# Nanobody mutations at the surface of a RelE/ParE family toxin

The target is a bacterial RelE/ParE family toxin from a type II toxin-antitoxin system.

Target sequence: MHFKDSKAQLFWLSLGSKQGLYPGIARILMRKLRMLDAARQLYDLREPPGNKFKALHGDRRGQFSIRVNAQYRICFNWSEEGARNIEVLDYHH

Starting nanobody, numbered sequentially along the chain: EVQLVESGGGVVQPGGSLRLSCVASRIPFSISMMAWYRQTPGNQRDWLATISSSDVTAYADSVKGRFTVSRDNAKNTVYLQMNSLRPEDTALYYCRDVSYDYWGQGTLVTVSS

The predicted pose of the binder on its target:
């Protein structure tokens, strides 16, 4: 997996052990990142339905997202090598 | 059969150095994410360092600047260079293939005067 977000990259490479980087969501974020890493094709990410998988529009056209919780989503591009340019975004703005 | 075999552990004085090796067999090593952990009695295994298949590294704060993880894909080997060793670094050190969730048996490091 390739990260644009250096904080998310550190969290992933620490295998979720740096829980202070994402207080209160470390466990679910690690689970969602493992789903991204395990996906063989883009549309595998439609399952489970709680992912709320969607294609993005506007300035993020060509990107996709999956839901972490009510506040956070993971944004990424998809390539033949899997997820790229991964970011963890806060939608409380 | 998949095997991860750690070696290079031993007894060393504080301030000393050791280099651990983990030789992997029967895994697609060049595409695997590899990690080092350590464990003291009565405690969970602590993450120390990760190296991705593209050589991106990360370190726990307790070892950053003292430990260096590296890999040699031609030898199916991941290394942990440990410098400026302290008594609190005494532990059983484990290699892990994170991508396929395999663990080695561990190699013991003892740092004492």
């Amino acid at each position: 997996m390739h990260f644009k977000d250096s904080k998310a990259q550190l969290f992933w490479l620490s295998l979720g052990s740096k829980q202070g980087l994402y207080p209160g969501i470390a466990r679910i974020l690690m689970r969602k990142l493992r789903m991204l890493d395990a996906a063989r094709q883009l549309y595998d990410l439609r399952e489970p339905p709680g992912n709320k998988f969607k294609a993005l529009h506007g300035d993020r056209r060509g990107q996709f997202s999956i839901r972490v919780n009510a506040q956070y989503r993971i944004c990424f591009n998809w390539s033949e090598e899997g997820a790229r340019n991964i970011e963890v975004l806060d939608y409380h703005h | 059969e998949v095997q991860l075999v750690e070696s290079g552990g031993g007894v060393v004085q504080p301030g000393g150095s050791l280099r651990l090796s983990c030789v992997a067999s029967r895994i697609p090593f060049s595409i695997s994410m590899m990690a080092w952990y350590r464990q003291t009695p009565g405690n969970q295994r602590d993450w120390l360092a990760t190296i991705s298949s593209s050589d991106v590294t990360a370190y726990a704060d307790s070892v950053k600047g003292r430990f260096t993880v590296s890999r040699d894909n031609a030898k199916n080997t991941v290394y942990l260079q440990m410098n400026s060793l302290r008594p609190e670094d005494t532990a059983l050190y484990y290699c892990r293939d994170v991508s396929y969730d395999y663990w080695g048996q561990g190699t013991l490091v003892t740092v004492s005067s």

All structures and effects on binding described here are computed predictions, not laboratory measurements.

## CDR3 and the surface around target L15

The first candidate carries R96Y in CDR3, replacing an arginine that only grazes target L15. With this mutation, recognition of the target is predicted to improve, and the candidate becomes the parent, the design on which further mutations are made. Y96 packs against L15, suggesting that an aromatic ring suits this nonpolar neighbor better than a charged side chain does.

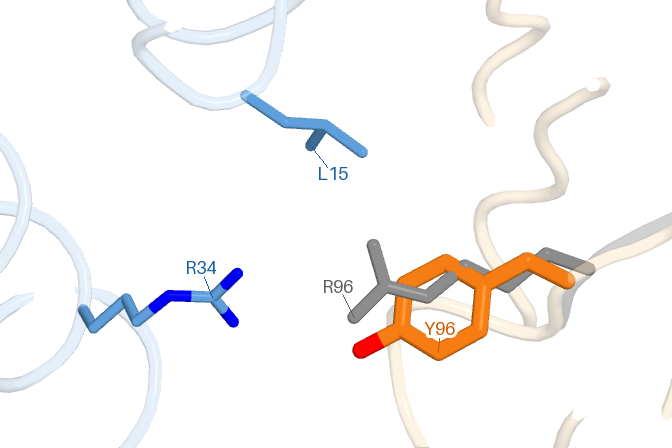
R96Y beside target L15 and R34, with the old side chain in gray, the new one in orange and target residues in blue. The close-ups each come from a single predicted structure, whose polar contacts are dashed; the description keeps to bonds found in a majority of the models.

S99Y changes a CDR3 serine that has no stable contact with the target. Taken alone, this variant is expected to bind less tightly than the parent and is set aside. The tyrosine finds no steady partner either, while binder M33 gains packing against target L13. These contacts do not explain the decline.

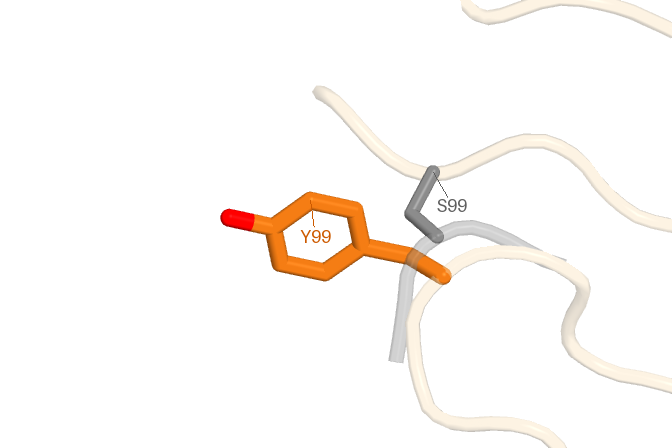
S99Y, with no target residue close enough to be drawn.

The next candidate combines V56I, T57I, Y59R and V98I. In the parent, V56 lightly contacts target Q9 and L13, T57 brushes L13, Y59 brushes K18, and V98 rests on L15. Against the target, the variant performs worse than the parent in the prediction and is dropped. I98 extends its packing to target W12 and R34, I57 loses steady contact, and the other two positions remain peripheral. The CDR2 mutations may outweigh the added packing, but their effects are not isolated.

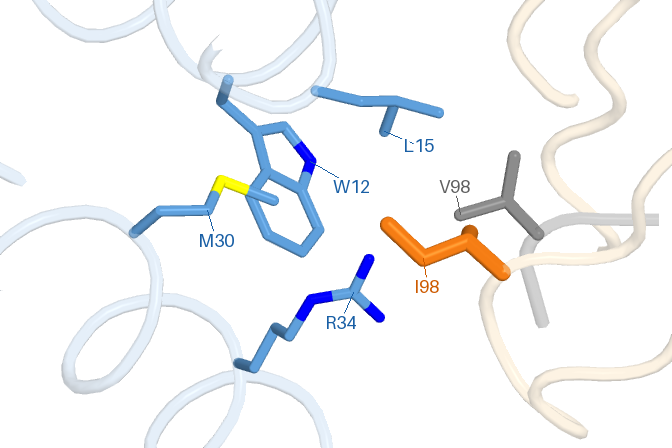
V98I with target W12, L15, M30 and R34.

A35D and V98T alter two neighbors of target L15: A35 in CDR1 grazes it, and V98 packs against it. Should both be made, predicted recognition deteriorates sharply, so the parent stays. No reliable bound arrangement emerges. A charge and a hydroxyl beside a leucine are probably costly to bury, since it offers no hydrogen bonds through its side chain to replace those with water.

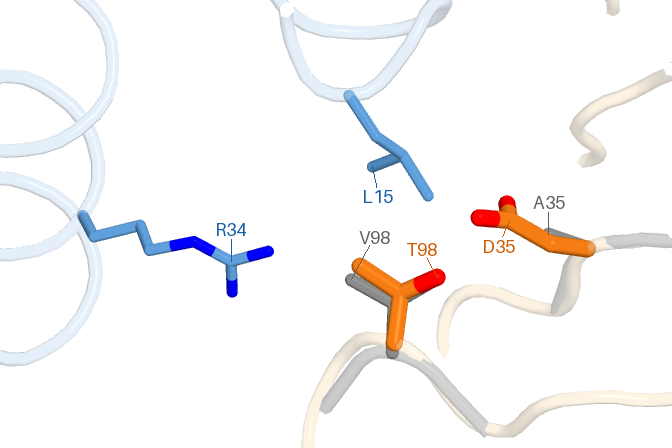
V98T and A35D laid onto the parent's pose, near target L15 and R34.

S52V, T57I, Y96V and V98R replace two CDR2 residues that skim target L13 and two CDR3 residues that lie against L15. Taken as a whole, the variant is expected to bind far less tightly than the parent and is discarded. Its placement on the target is uncertain. Losing the ring at 96 and putting a positive charge near target R34 are both plausible causes.

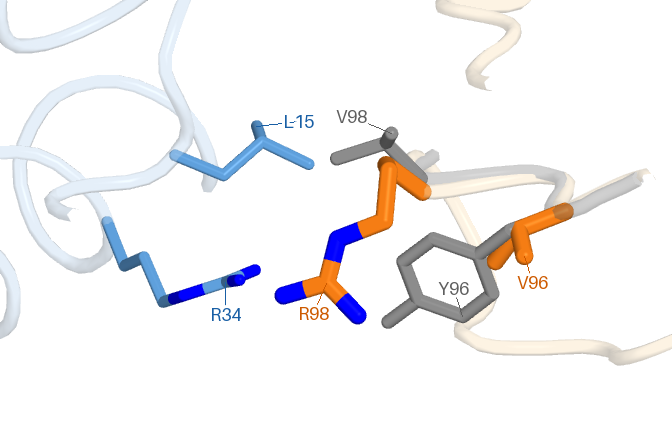
V98R and Y96V superposed on the parent's pose, with target L15 and R34.

## CDR2 and the helix bearing target L13

V56A shortens a side chain at the fringe of target Q9 and L13. Against the target, the modelled variant performs on par with the parent, which is retained. A56 keeps both light contacts, so the extra bulk of valine appears to add little.

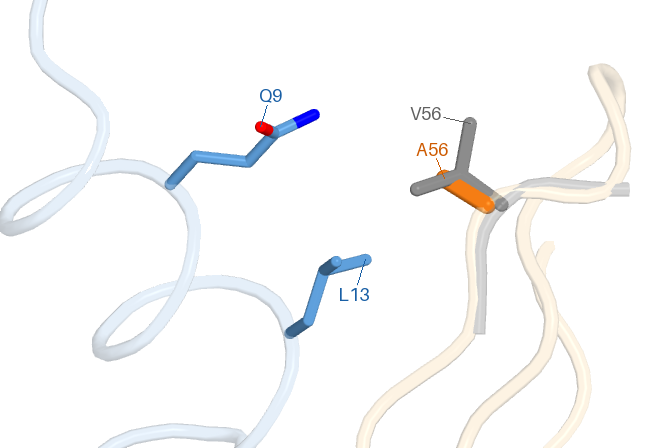
V56A beside target Q9 and L13.

A58I enlarges an alanine that sits against target L13. Should it be made, recognition is predicted to deteriorate, and the mutation is not kept. I58 packs against target L10 as well as L13, and binder Y96 and the V98 backbone gain hydrogen bonds to target R34. However, the salt bridge from binder D61 to target K18 is lost. The larger side chain may shift the nanobody at a cost that the new contacts do not repay.

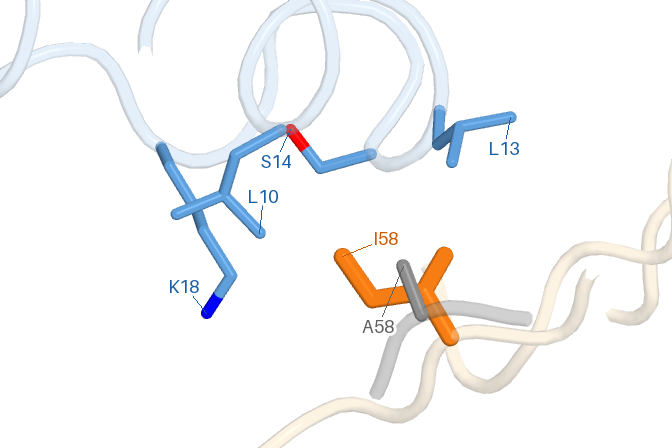
A58I among target L10, L13, S14 and K18.

## The three loops across target W12, L13 and L15

M33I, A35G, A58Q and Y59F come together. In the parent, M33 lies against target W12 and A58 against L13, while A35 and Y59 just reach L15 and K18, respectively. This variant is expected to bind much less tightly than the parent and is dropped. It yields no dependable complex. Disturbed packing at W12 and L13 could be responsible, though no single mutation can be blamed.

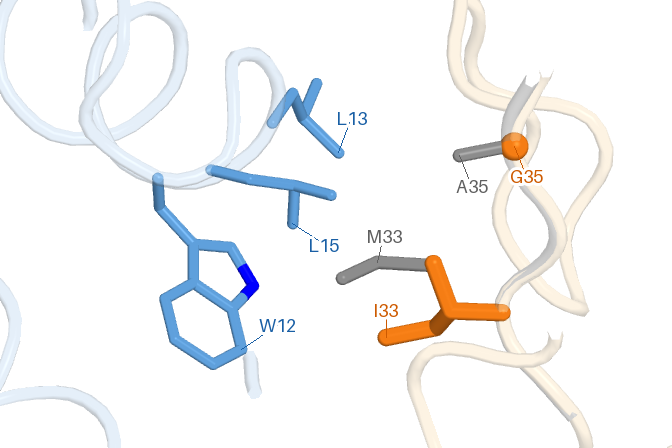
M33I and A35G laid onto the parent's pose, with target W12, L13 and L15.

Another candidate carries M33L, S52T, Y96R and Y100F. Beforehand, binder M33 packs against target W12 and Y96 against L15, S52 grazes L13, and Y100 has no steady contact. The variant's computed performance is worse than that of the parent, which stays. L33 leaves W12 and only brushes L13 and L15, and binder W47 loses its packing on target K18. Contacts at 52 and 100 are unchanged. The restored R96 sits close to target R34, so charge repulsion probably adds to the lost packing, consistent with the earlier gain from R96Y.

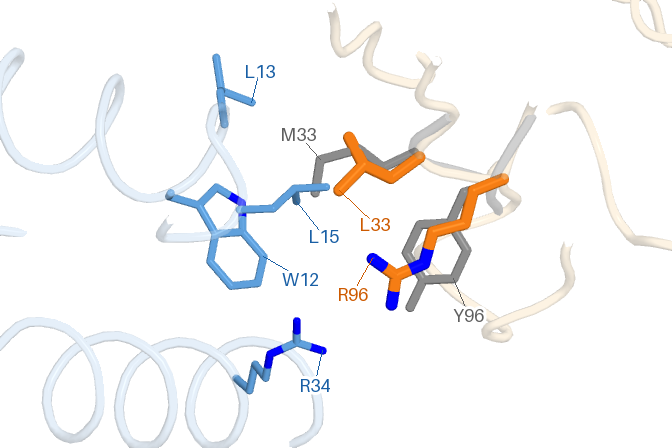
M33L and Y96R with target W12, L13, L15 and R34.

A58T and V98D replace residues resting on target L13 and L15, respectively. Should both be made, predicted recognition falls steeply, and neither is kept. The nanobody cannot be placed with confidence, perhaps because both leucines now face more polar side chains.

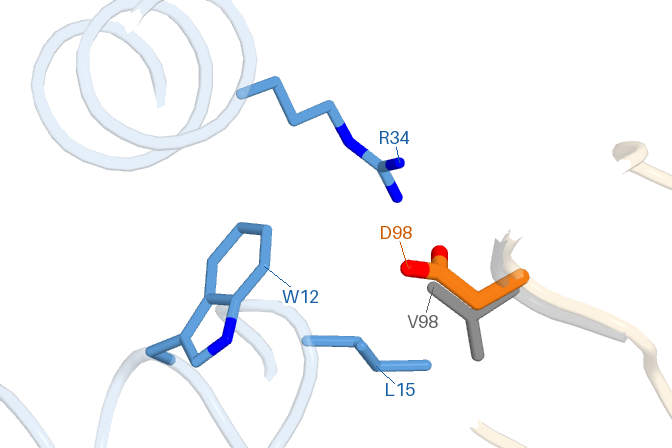
V98D superposed on the parent's pose, near target W12, L15 and R34.

A35S, T50V, S52R and Y96F span all three loops. Binder T50 packs against target L13 and hydrogen-bonds to its backbone, S52 skims L13, A35 skims L15, and Y96 rests on L15. Taken together, the mutations are expected to weaken binding greatly, and the parent stands. No trustworthy pose results. Valine lacks the hydroxyl of T50, and arginine may crowd position 52, so either could contribute.

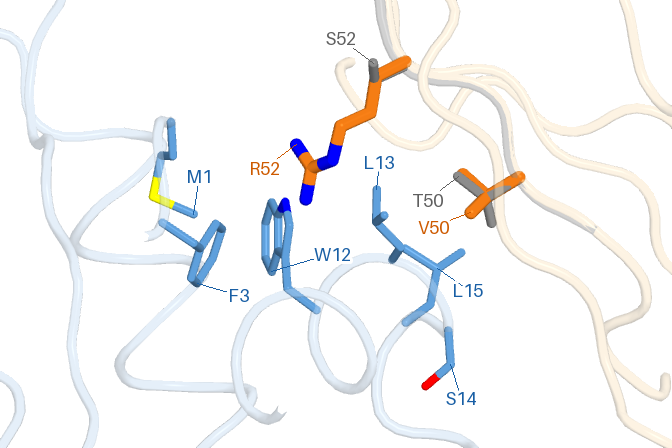
S52R and T50V laid onto the parent's pose, with target residues including W12, L13, S14 and L15.

A35V and Y100R replace an alanine that just reaches target L15 and a tyrosine with no stable contact. Against the target, the modelled variant performs better than the parent and takes its place. V35 packs against L15, binder W47 gains packing on target L13, and R100 has no steady partner. A closer nonpolar fit around L15 is the likelier explanation, although the mutations are not tested separately.

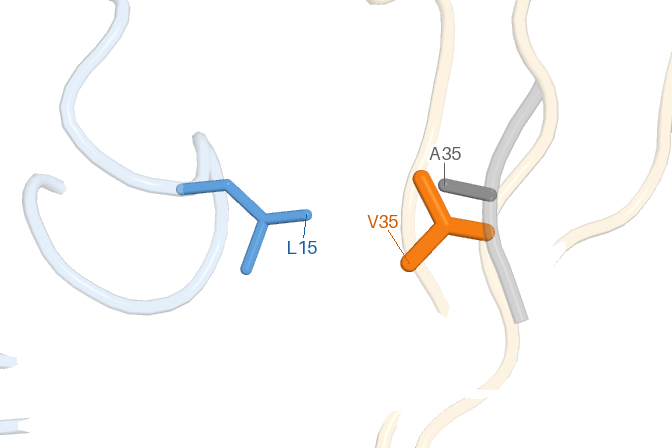
A35V beside target L15.

## The CDR3 and CDR2 flanks

S99Y is made in the new parent, where S99 lightly contacts target D37. With this mutation, predicted recognition continues essentially unaltered, and the parent is retained. Y99 brushes target W12 and D37, while binder V35 loses its packing on L15. The gain and loss may offset each other. The same mutation was unfavorable earlier, so its effect seems to depend on the surrounding sequence.

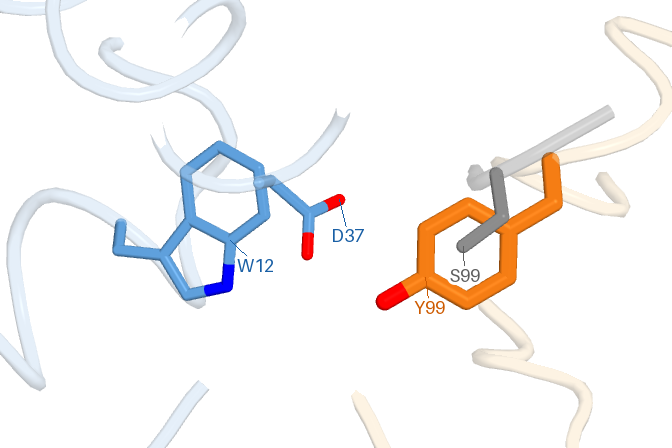
S99Y with target W12 and D37.

T50D and S52N change the threonine that packs against and hydrogen-bonds to target L13, and the serine that grazes it. The pair is expected to bind far less tightly than the parent and is discarded. No convincing bound structure is found. Aspartate may be unable to stand in for threonine's hydroxyl and methyl groups, though a contribution from S52N cannot be excluded.

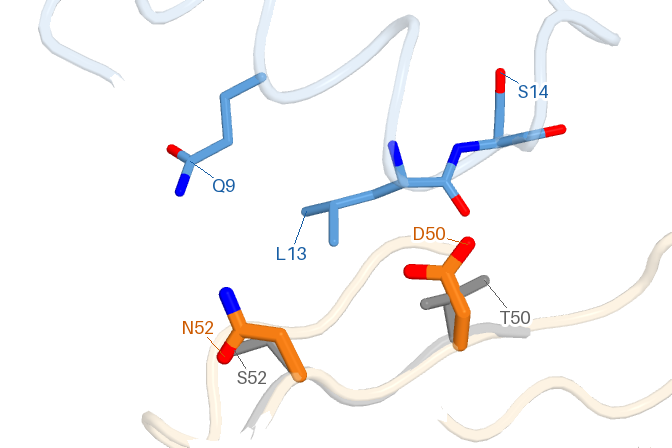
T50D and S52N superposed on the parent's pose, with target Q9, L13 and S14.

A58N replaces the alanine lying against target L13. In the prediction, the variant performs far worse than the parent and is dropped. This mutation alone leaves the binding geometry unresolved. Together with A58I, it suggests that the site tolerates extra bulk poorly, and polar bulk even less.

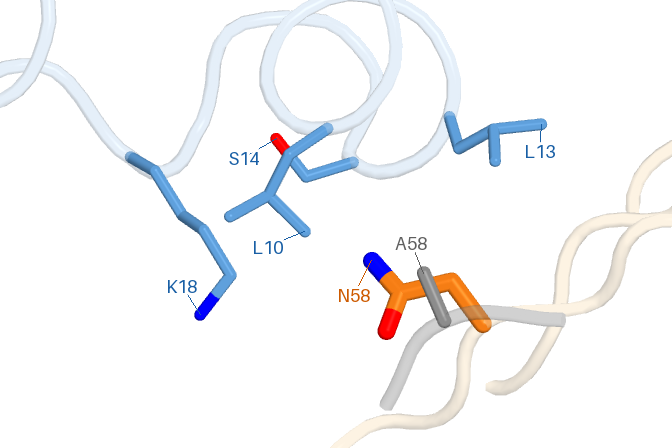
A58N with target L10, L13, S14 and K18.

V56A, T57Q, V98F and S99Y alter both flanks. In the parent, V56 skims target Q9 and L13, T57 skims L13, V98 packs against W12 and L15, and S99 just reaches D37. Should all four be made, recognition is predicted to improve, and they are carried forward. F98 packs against target W12, L15 and R34, and Y99 brushes W12 and D37. A56 and Q57 keep their light contacts, while binder W47 loses its packing on L13. The F98 ring is a plausible source of the gain, but it is not isolated, and I98 reached the same residues in a candidate that fared worse.

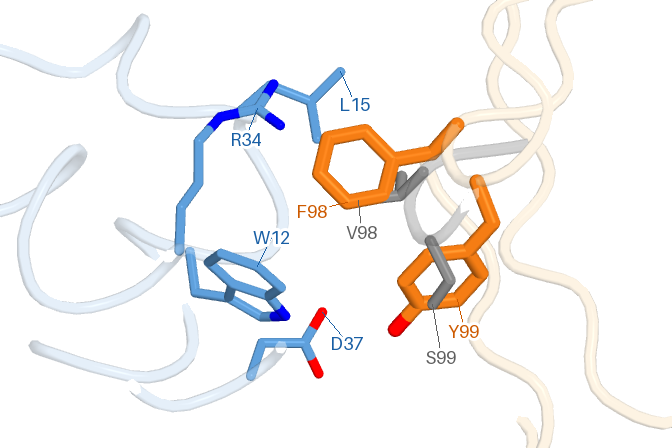
V98F and S99Y with target W12, L15, R34 and D37.

## The interface as a whole

The best design carries A35V, V56A, T57Q, R96Y, V98F, S99Y and Y100R. It is predicted to bind far better than the starting nanobody, with moderate confidence in the modelled interface.

Final sequence: EVQLVESGGGVVQPGGSLRLSCVASRIPFSISMMVWYRQTPGNQRDWLATISSSDAQAYADSVKGRFTVSRDNAKNTVYLQMNSLRPEDTALYYCYDFYRDYWGQGTLVTVSS

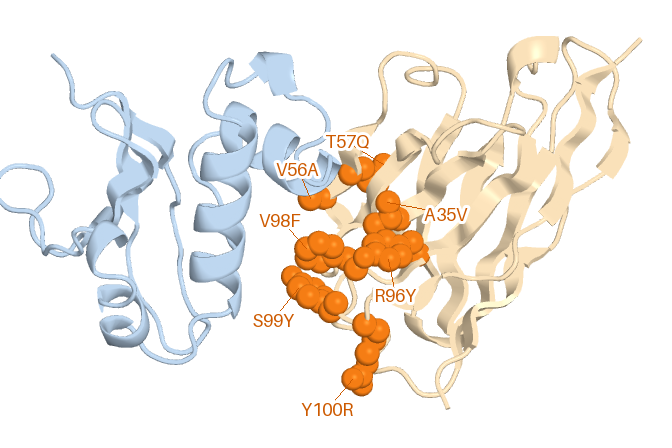
The final complex, with the target in pale blue, the nanobody in pale orange and side chains that differ from the start as orange spheres.

The predictions favor a nonpolar enclosure for target L15, formed by binder V35, Y37, Y96 and F98, with M33 and F98 covering target W12. Among the retained mutations, only R96Y shows a benefit on its own. At target L13, they favor a small alanine at binder position 58 and a threonine at 50 that both packs and hydrogen-bonds to the backbone. In the framework, aromatic W47 lies against target S14 and K18, and acidic D61 pairs with K18, although neither is tested by mutation. Binder positions 56, 57, 99 and 100 are peripheral and appear more permissive, depending on context.

The predictions disfavor larger residues at 58 and a positive charge at 96, near target R34. On the weaker evidence of combined mutations, they also disfavor polar or charged residues at 35 and 98, and replacement of M33 or T50.